The target was the DNA transformation protein from Amaricoccus, or possibly one domain of it.

Target sequence: MLGGMAKARPEILDYYAELFEPLGVVEARRLFGGWQLLLDGRGFAFVISDVLYFRTDPPLRSELEGEGSRPFAYSRKDGREISTKLMSAPEADVDDPDALRAWAVRALAVG

Starting minibinder sequence: MSPEARRILETYRRLVERVERHRRITAEKKRLLILFLDLVRQSFLRRAPHYGPERARALFERKMRNFDRVAREIDRYDQ

Nothing here was measured; all structures and effects on binding are computed predictions.

With R62H/R69K, the predicted association of the binder with the target deteriorated sharply. On the binder's third helix, Arg62 had formed salt bridges with target Glu67 and Asp93, while Arg69 had rested against target Glu63. The candidate could not be placed reliably. Histidine is shorter than arginine and mostly uncharged, so it probably suited the acidic pair poorly, although either replacement could have been responsible.

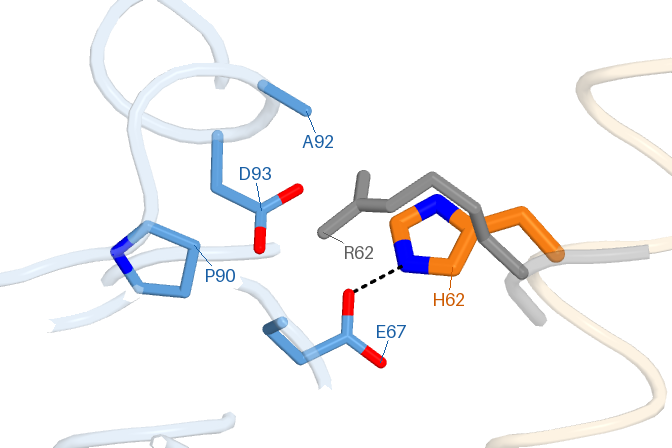
R62H near target Glu67, Pro90, Ala92 and Asp93, with the old side chain gray, the new one orange and target residues blue. Throughout, dashed lines are the polar contacts of just the one model drawn; the text goes by what most predictions agree on, which may be fewer bonds.

The L39I variant showed much poorer predicted binding. Leu39, on the binder's second helix, had packed against target Arg101 and Ala102, and with isoleucine the model found no dependable arrangement. The two side chains are equally large but branch differently, suggesting that shape mattered here.

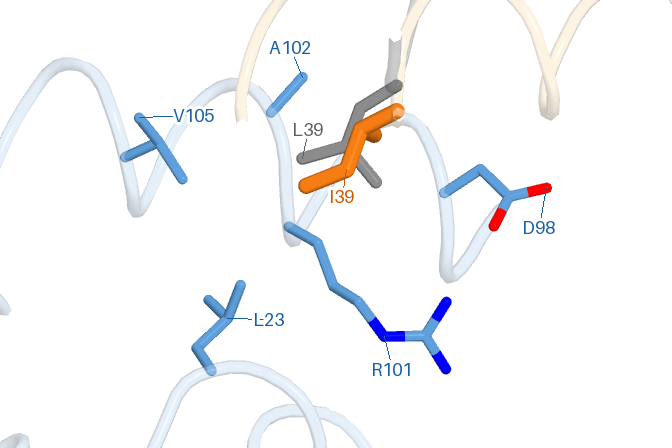
L39I near target Arg101, Ala102 and Val105.

Next came E28Y/S43Q, which badly hurt modelled binding. Both positions lay on the binder's second helix, where Glu28 had no lasting target contact and Ser43 hydrogen-bonded to target Asp96. The candidate's position was uncertain. Glutamine may have been too long to reproduce that bond, but its effect could not be separated from the tyrosine's.

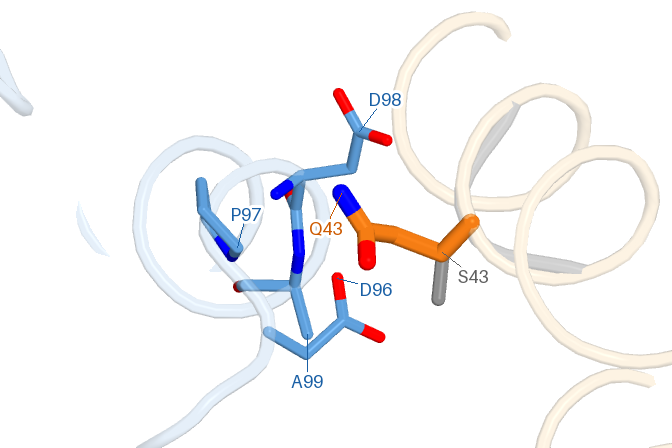
S43Q, overlaid on the earlier pose, near target Asp96, Pro97, Asp98 and Ala99.

Applied to the parent sequence, L39Y strongly disfavored predicted binding. Leucine's fit against target Arg101 and Ala102 gave way to an unresolved complex. A bulky ring bearing a polar hydroxyl presumably sat poorly in a space suited to leucine.

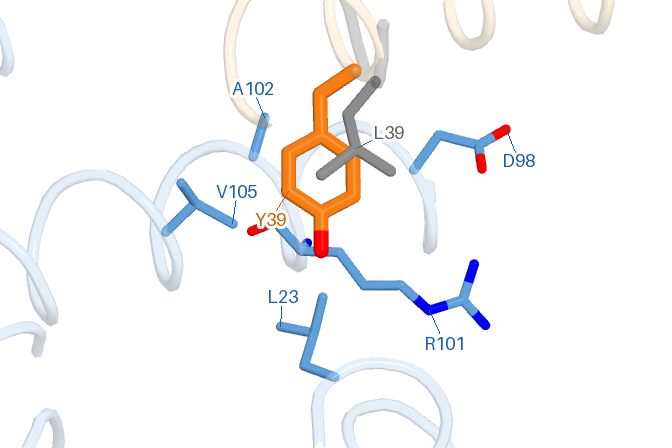
L39Y, overlaid on the earlier pose, near target Leu23, Arg101, Ala102 and Val105.

With S43R, the computed association weakened greatly. Serine's hydrogen bond to target Asp96 was gone, and no trustworthy pose emerged. Arginine might seem a natural partner for aspartate, but this position apparently lacked room for a long side chain, whatever its charge.

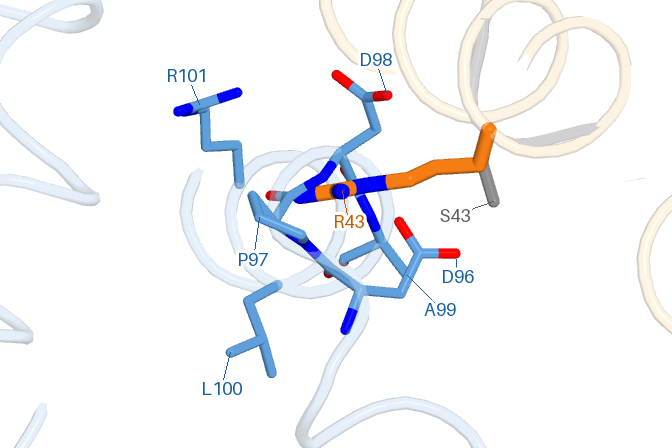
S43R, overlaid on the earlier pose, near target Asp96, Asp98 and Ala99.

The E28D/R62N variant showed far poorer predicted binding and could not be positioned with confidence. Binder Glu28 had no regular partner to lose, whereas short, neutral asparagine could not reproduce the salt bridges from Arg62 to target Glu67 and Asp93. Losing Arg62 was therefore the likelier cause, though it was never tested alone.

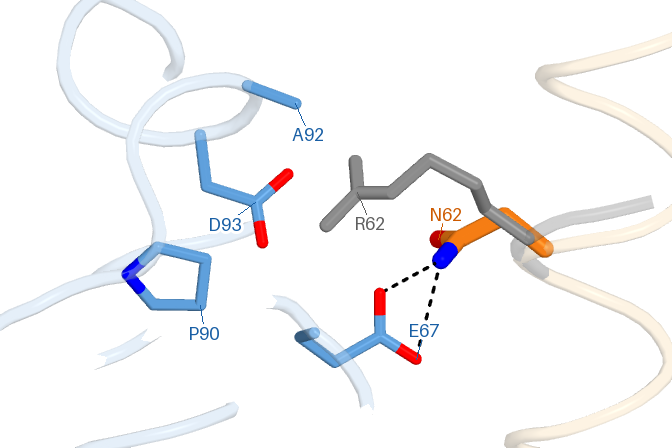
R62N near target Glu67, Pro90, Ala92 and Asp93.

E28H came next and left modelled binding about the same. Where glutamate had made no consistent contact, histidine touched target Asp14, but the binder also adopted a different pose. The new contact brought no evident benefit, and the replacement was not kept.

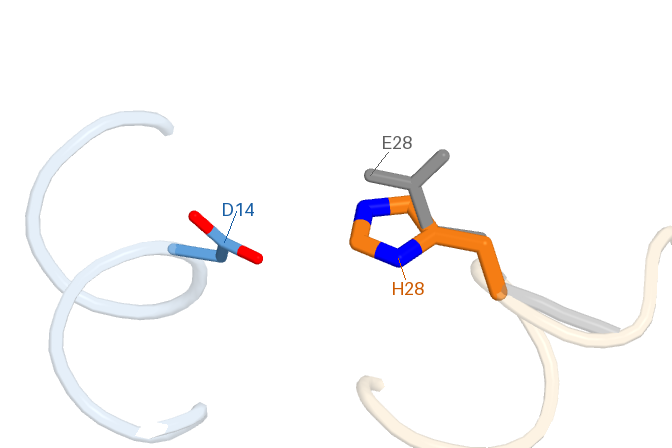
E28H near target Asp14, with the old binder overlaid on the new pose.

Applied to the parent sequence, Q42A disfavored predicted binding. Gln42, on the binder's second helix, had lain against target Asp98, and the alanine variant had no well-defined placement. A lone methyl group was probably too short to cover that surface.

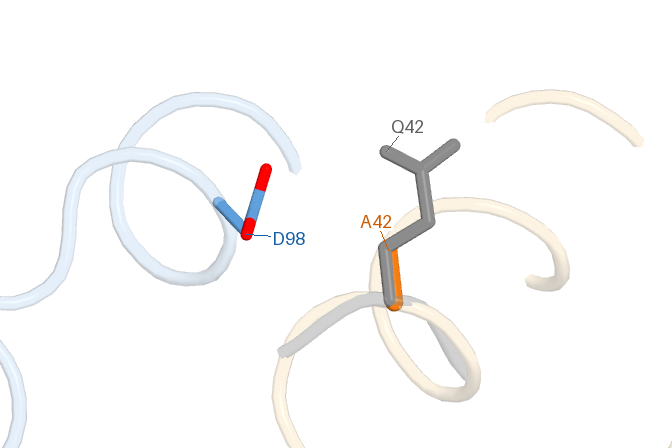
Q42A, overlaid on the earlier pose, near target Asp98.

With L35Y, the predicted association fell off steeply. Leu35, also on the second helix, had made a hydrophobic contact with target Val105. Tyrosine left the docking uncertain, perhaps because its larger, more polar side chain could not nestle against the valine.

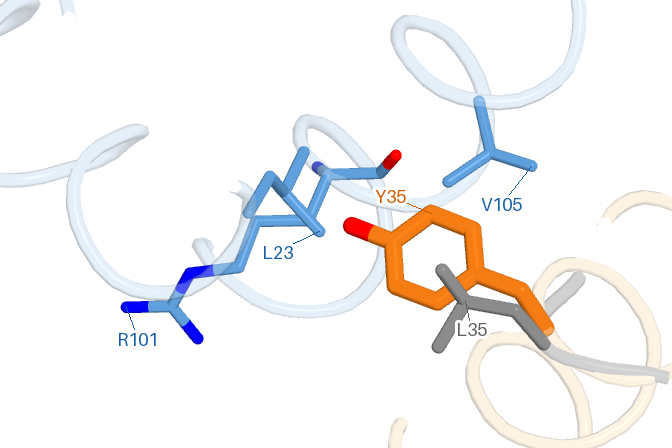
L35Y, overlaid on the earlier pose, near target Leu23, Arg101 and Val105.

The V40A variant showed poorer modelled binding, with no convincing pose. Val40, on the binder's second helix, had only grazed target Ala102, so direct contact hardly explained the loss. The valine may instead have supported the binder's own packing.

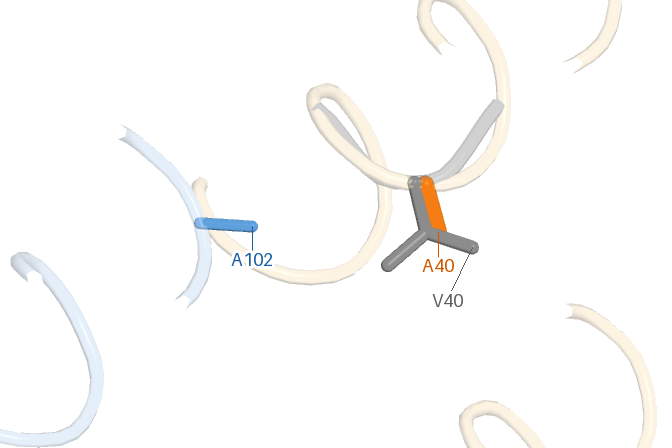
V40A, overlaid on the earlier pose, near target Ala102.

The next candidate, K29Q, helped predicted binding. Lys29, on the second helix, had just brushed target Ala109, and glutamine had no persistent partner. Elsewhere, binder Lys63 lost its salt bridge to target Asp93, and binder Arg69 came near the similarly charged target Arg106. These changes did not account for the gain. The candidate became the parent sequence.

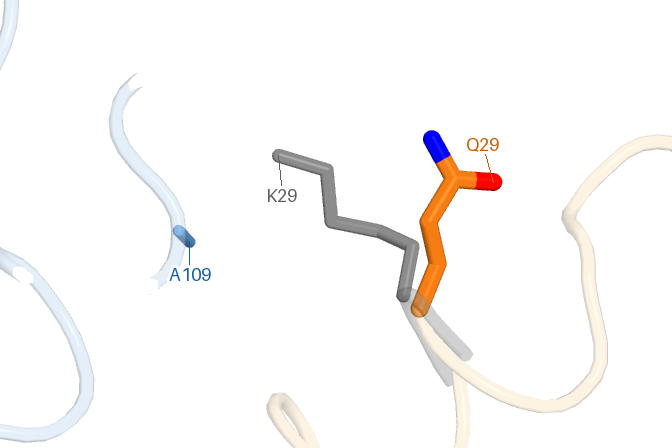
K29Q near target Ala109.

Applied to this new parent sequence, N66V heavily disfavored computed binding. Asn66, on the binder's third helix, had lightly touched target Glu63 and Trp103, while valine made similarly faint contact with Glu63 and Glu67. So small a shift explained little. Valine may have been uncomfortable beside the carboxylates, or may have disturbed the binder's packing.

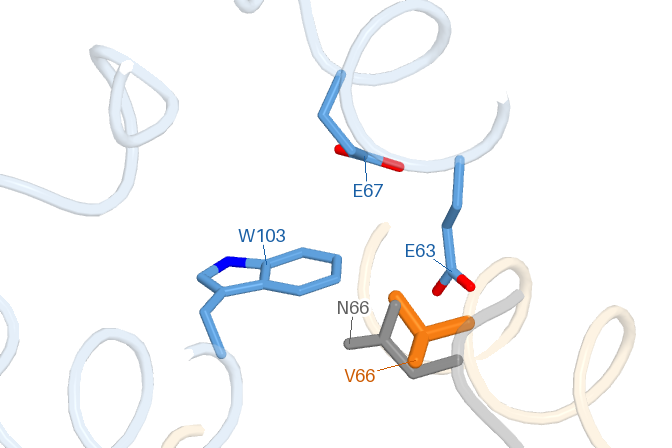
N66V near target Glu63, Glu67 and Trp103.

With L32A, the predicted association improved. Leu32, on the second helix, had packed against target Val105 and Ala109, whereas alanine only skimmed Val105. On the third helix, Lys63 regained its salt bridge to target Asp93, and Glu73 formed one with target Arg106. Binder Arg69 no longer lay near Arg106, though it also lost a salt bridge to target Glu63. The smaller side chain may have let the helices settle into better charge pairing. L32A was carried forward alongside K29Q.

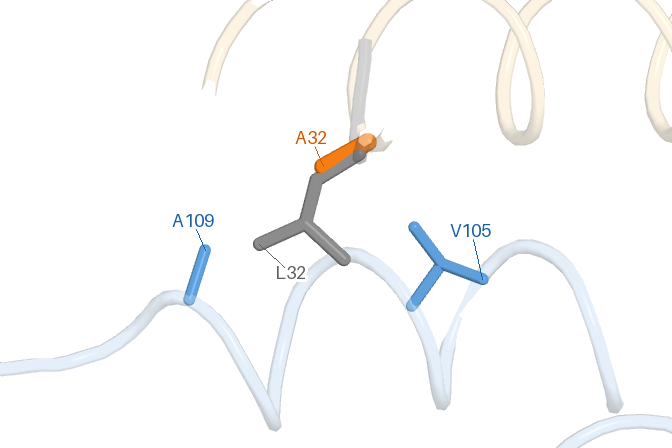
L32A near target Val105 and Ala109.

The L39F variant showed poorer predicted binding. Phenylalanine retained leucine's contacts with target Arg101 and Ala102 and also reached target Leu23 and Val105. Salt bridges appeared from binder Arg47 to target Asp96 and from binder Arg69 to target Glu63. The added contacts did not explain the decline, but together with the isoleucine and tyrosine results, it suggested that the site preferred leucine's particular shape.

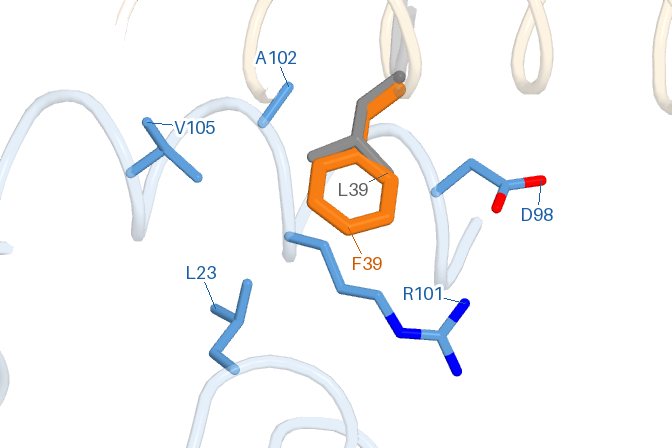
L39F near target Leu23, Arg101, Ala102 and Val105.

R65Y followed, and it severely hurt modelled binding. Arg65, on the binder's third helix, had formed a salt bridge with target Glu67. Tyrosine held no stable contact, and the binder took up another pose, suggesting that the charge pair had helped fix its orientation.

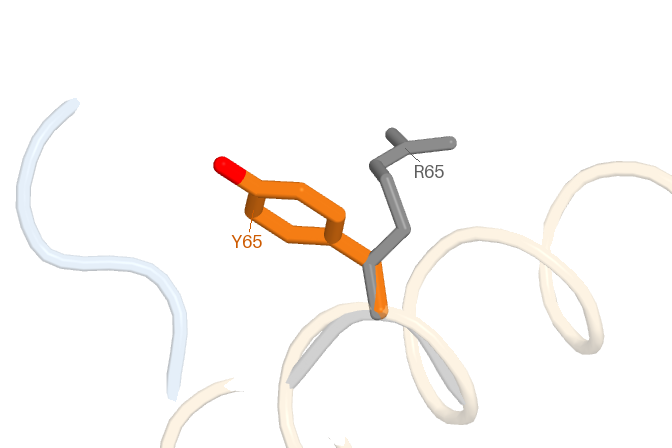
R65Y, with the old binder overlaid on the new pose and no target residue close enough to draw.

Applied to the parent sequence, Q42L/R76A strongly favored predicted binding. Leu42 lay against target Asp98, as glutamine had, while position 76 on the third helix had no sustained target contact before or after. Leucine keeps bulk that Q42A had removed and favors a helix, and Ala76 reduced the binder's positive charge. Neither replacement was tested alone, and the similar contacts left the size of the gain unexplained. Both were kept.

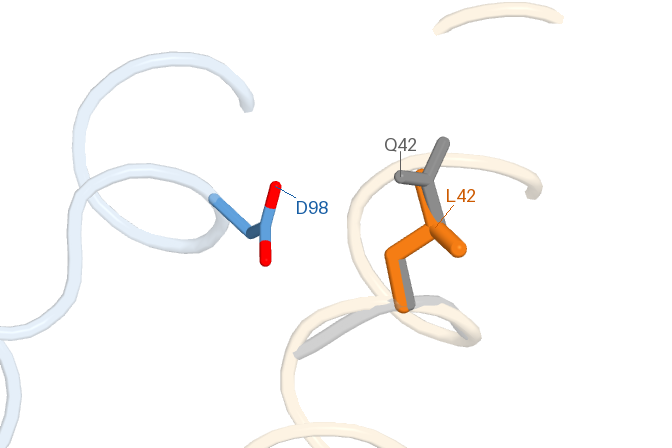
Q42L near target Asp98.

The best design overall was thus K29Q/L32A/Q42L/R76A, with a confidently modelled interface and far better predicted binding than the start.

Final sequence: MSPEARRILETYRRLVERVERHRRITAEQKRALILFLDLVRLSFLRRAPHYGPERARALFERKMRNFDRVAREIDAYDQ

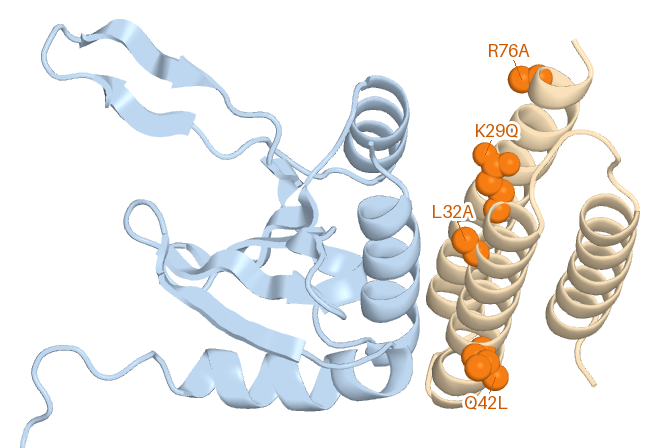
The final complex, with the target pale blue, the binder pale orange and side chains that differ from the start as orange spheres.

For this target, the predictions favored a closely fitted hydrophobic strip on the binder's second helix: Leu35 against target Val105, Phe36 against Ala102 and Arg106, and Leu39 against Arg101 and Ala102. Further along, the best design placed Leu42 on target Asp98 and the small Ser43 within hydrogen-bonding reach of Asp96. Binder Arg46 paired with Asp98 despite lying near target Arg101, and binder Arg47 rested on Asp96 while hydrogen-bonding to the backbone of Asp95.

On the third helix, the predictions favored long, positively charged side chains facing the target's acidic residues: Arg62 with Glu67 and Asp93, Lys63 with Asp93, Arg65 with Glu67, and Arg69 against Glu63. Binder Glu73 supplied the opposite charge for target Arg106. Of the residues named here, Phe36, Arg46, Arg47, Lys63 and Glu73 were never varied, so their roles rested on modelled contacts alone.

The predictions argued against aromatic rings at binder positions 35 and 39, isoleucine at 39, long side chains at 43, alanine at 40 or 42, valine at 66, and giving up Arg65 or, probably, Arg62. At the edge of the interface they preferred neutral Gln29 and small Ala32, and extra contacts alone were no guarantee of better predicted binding.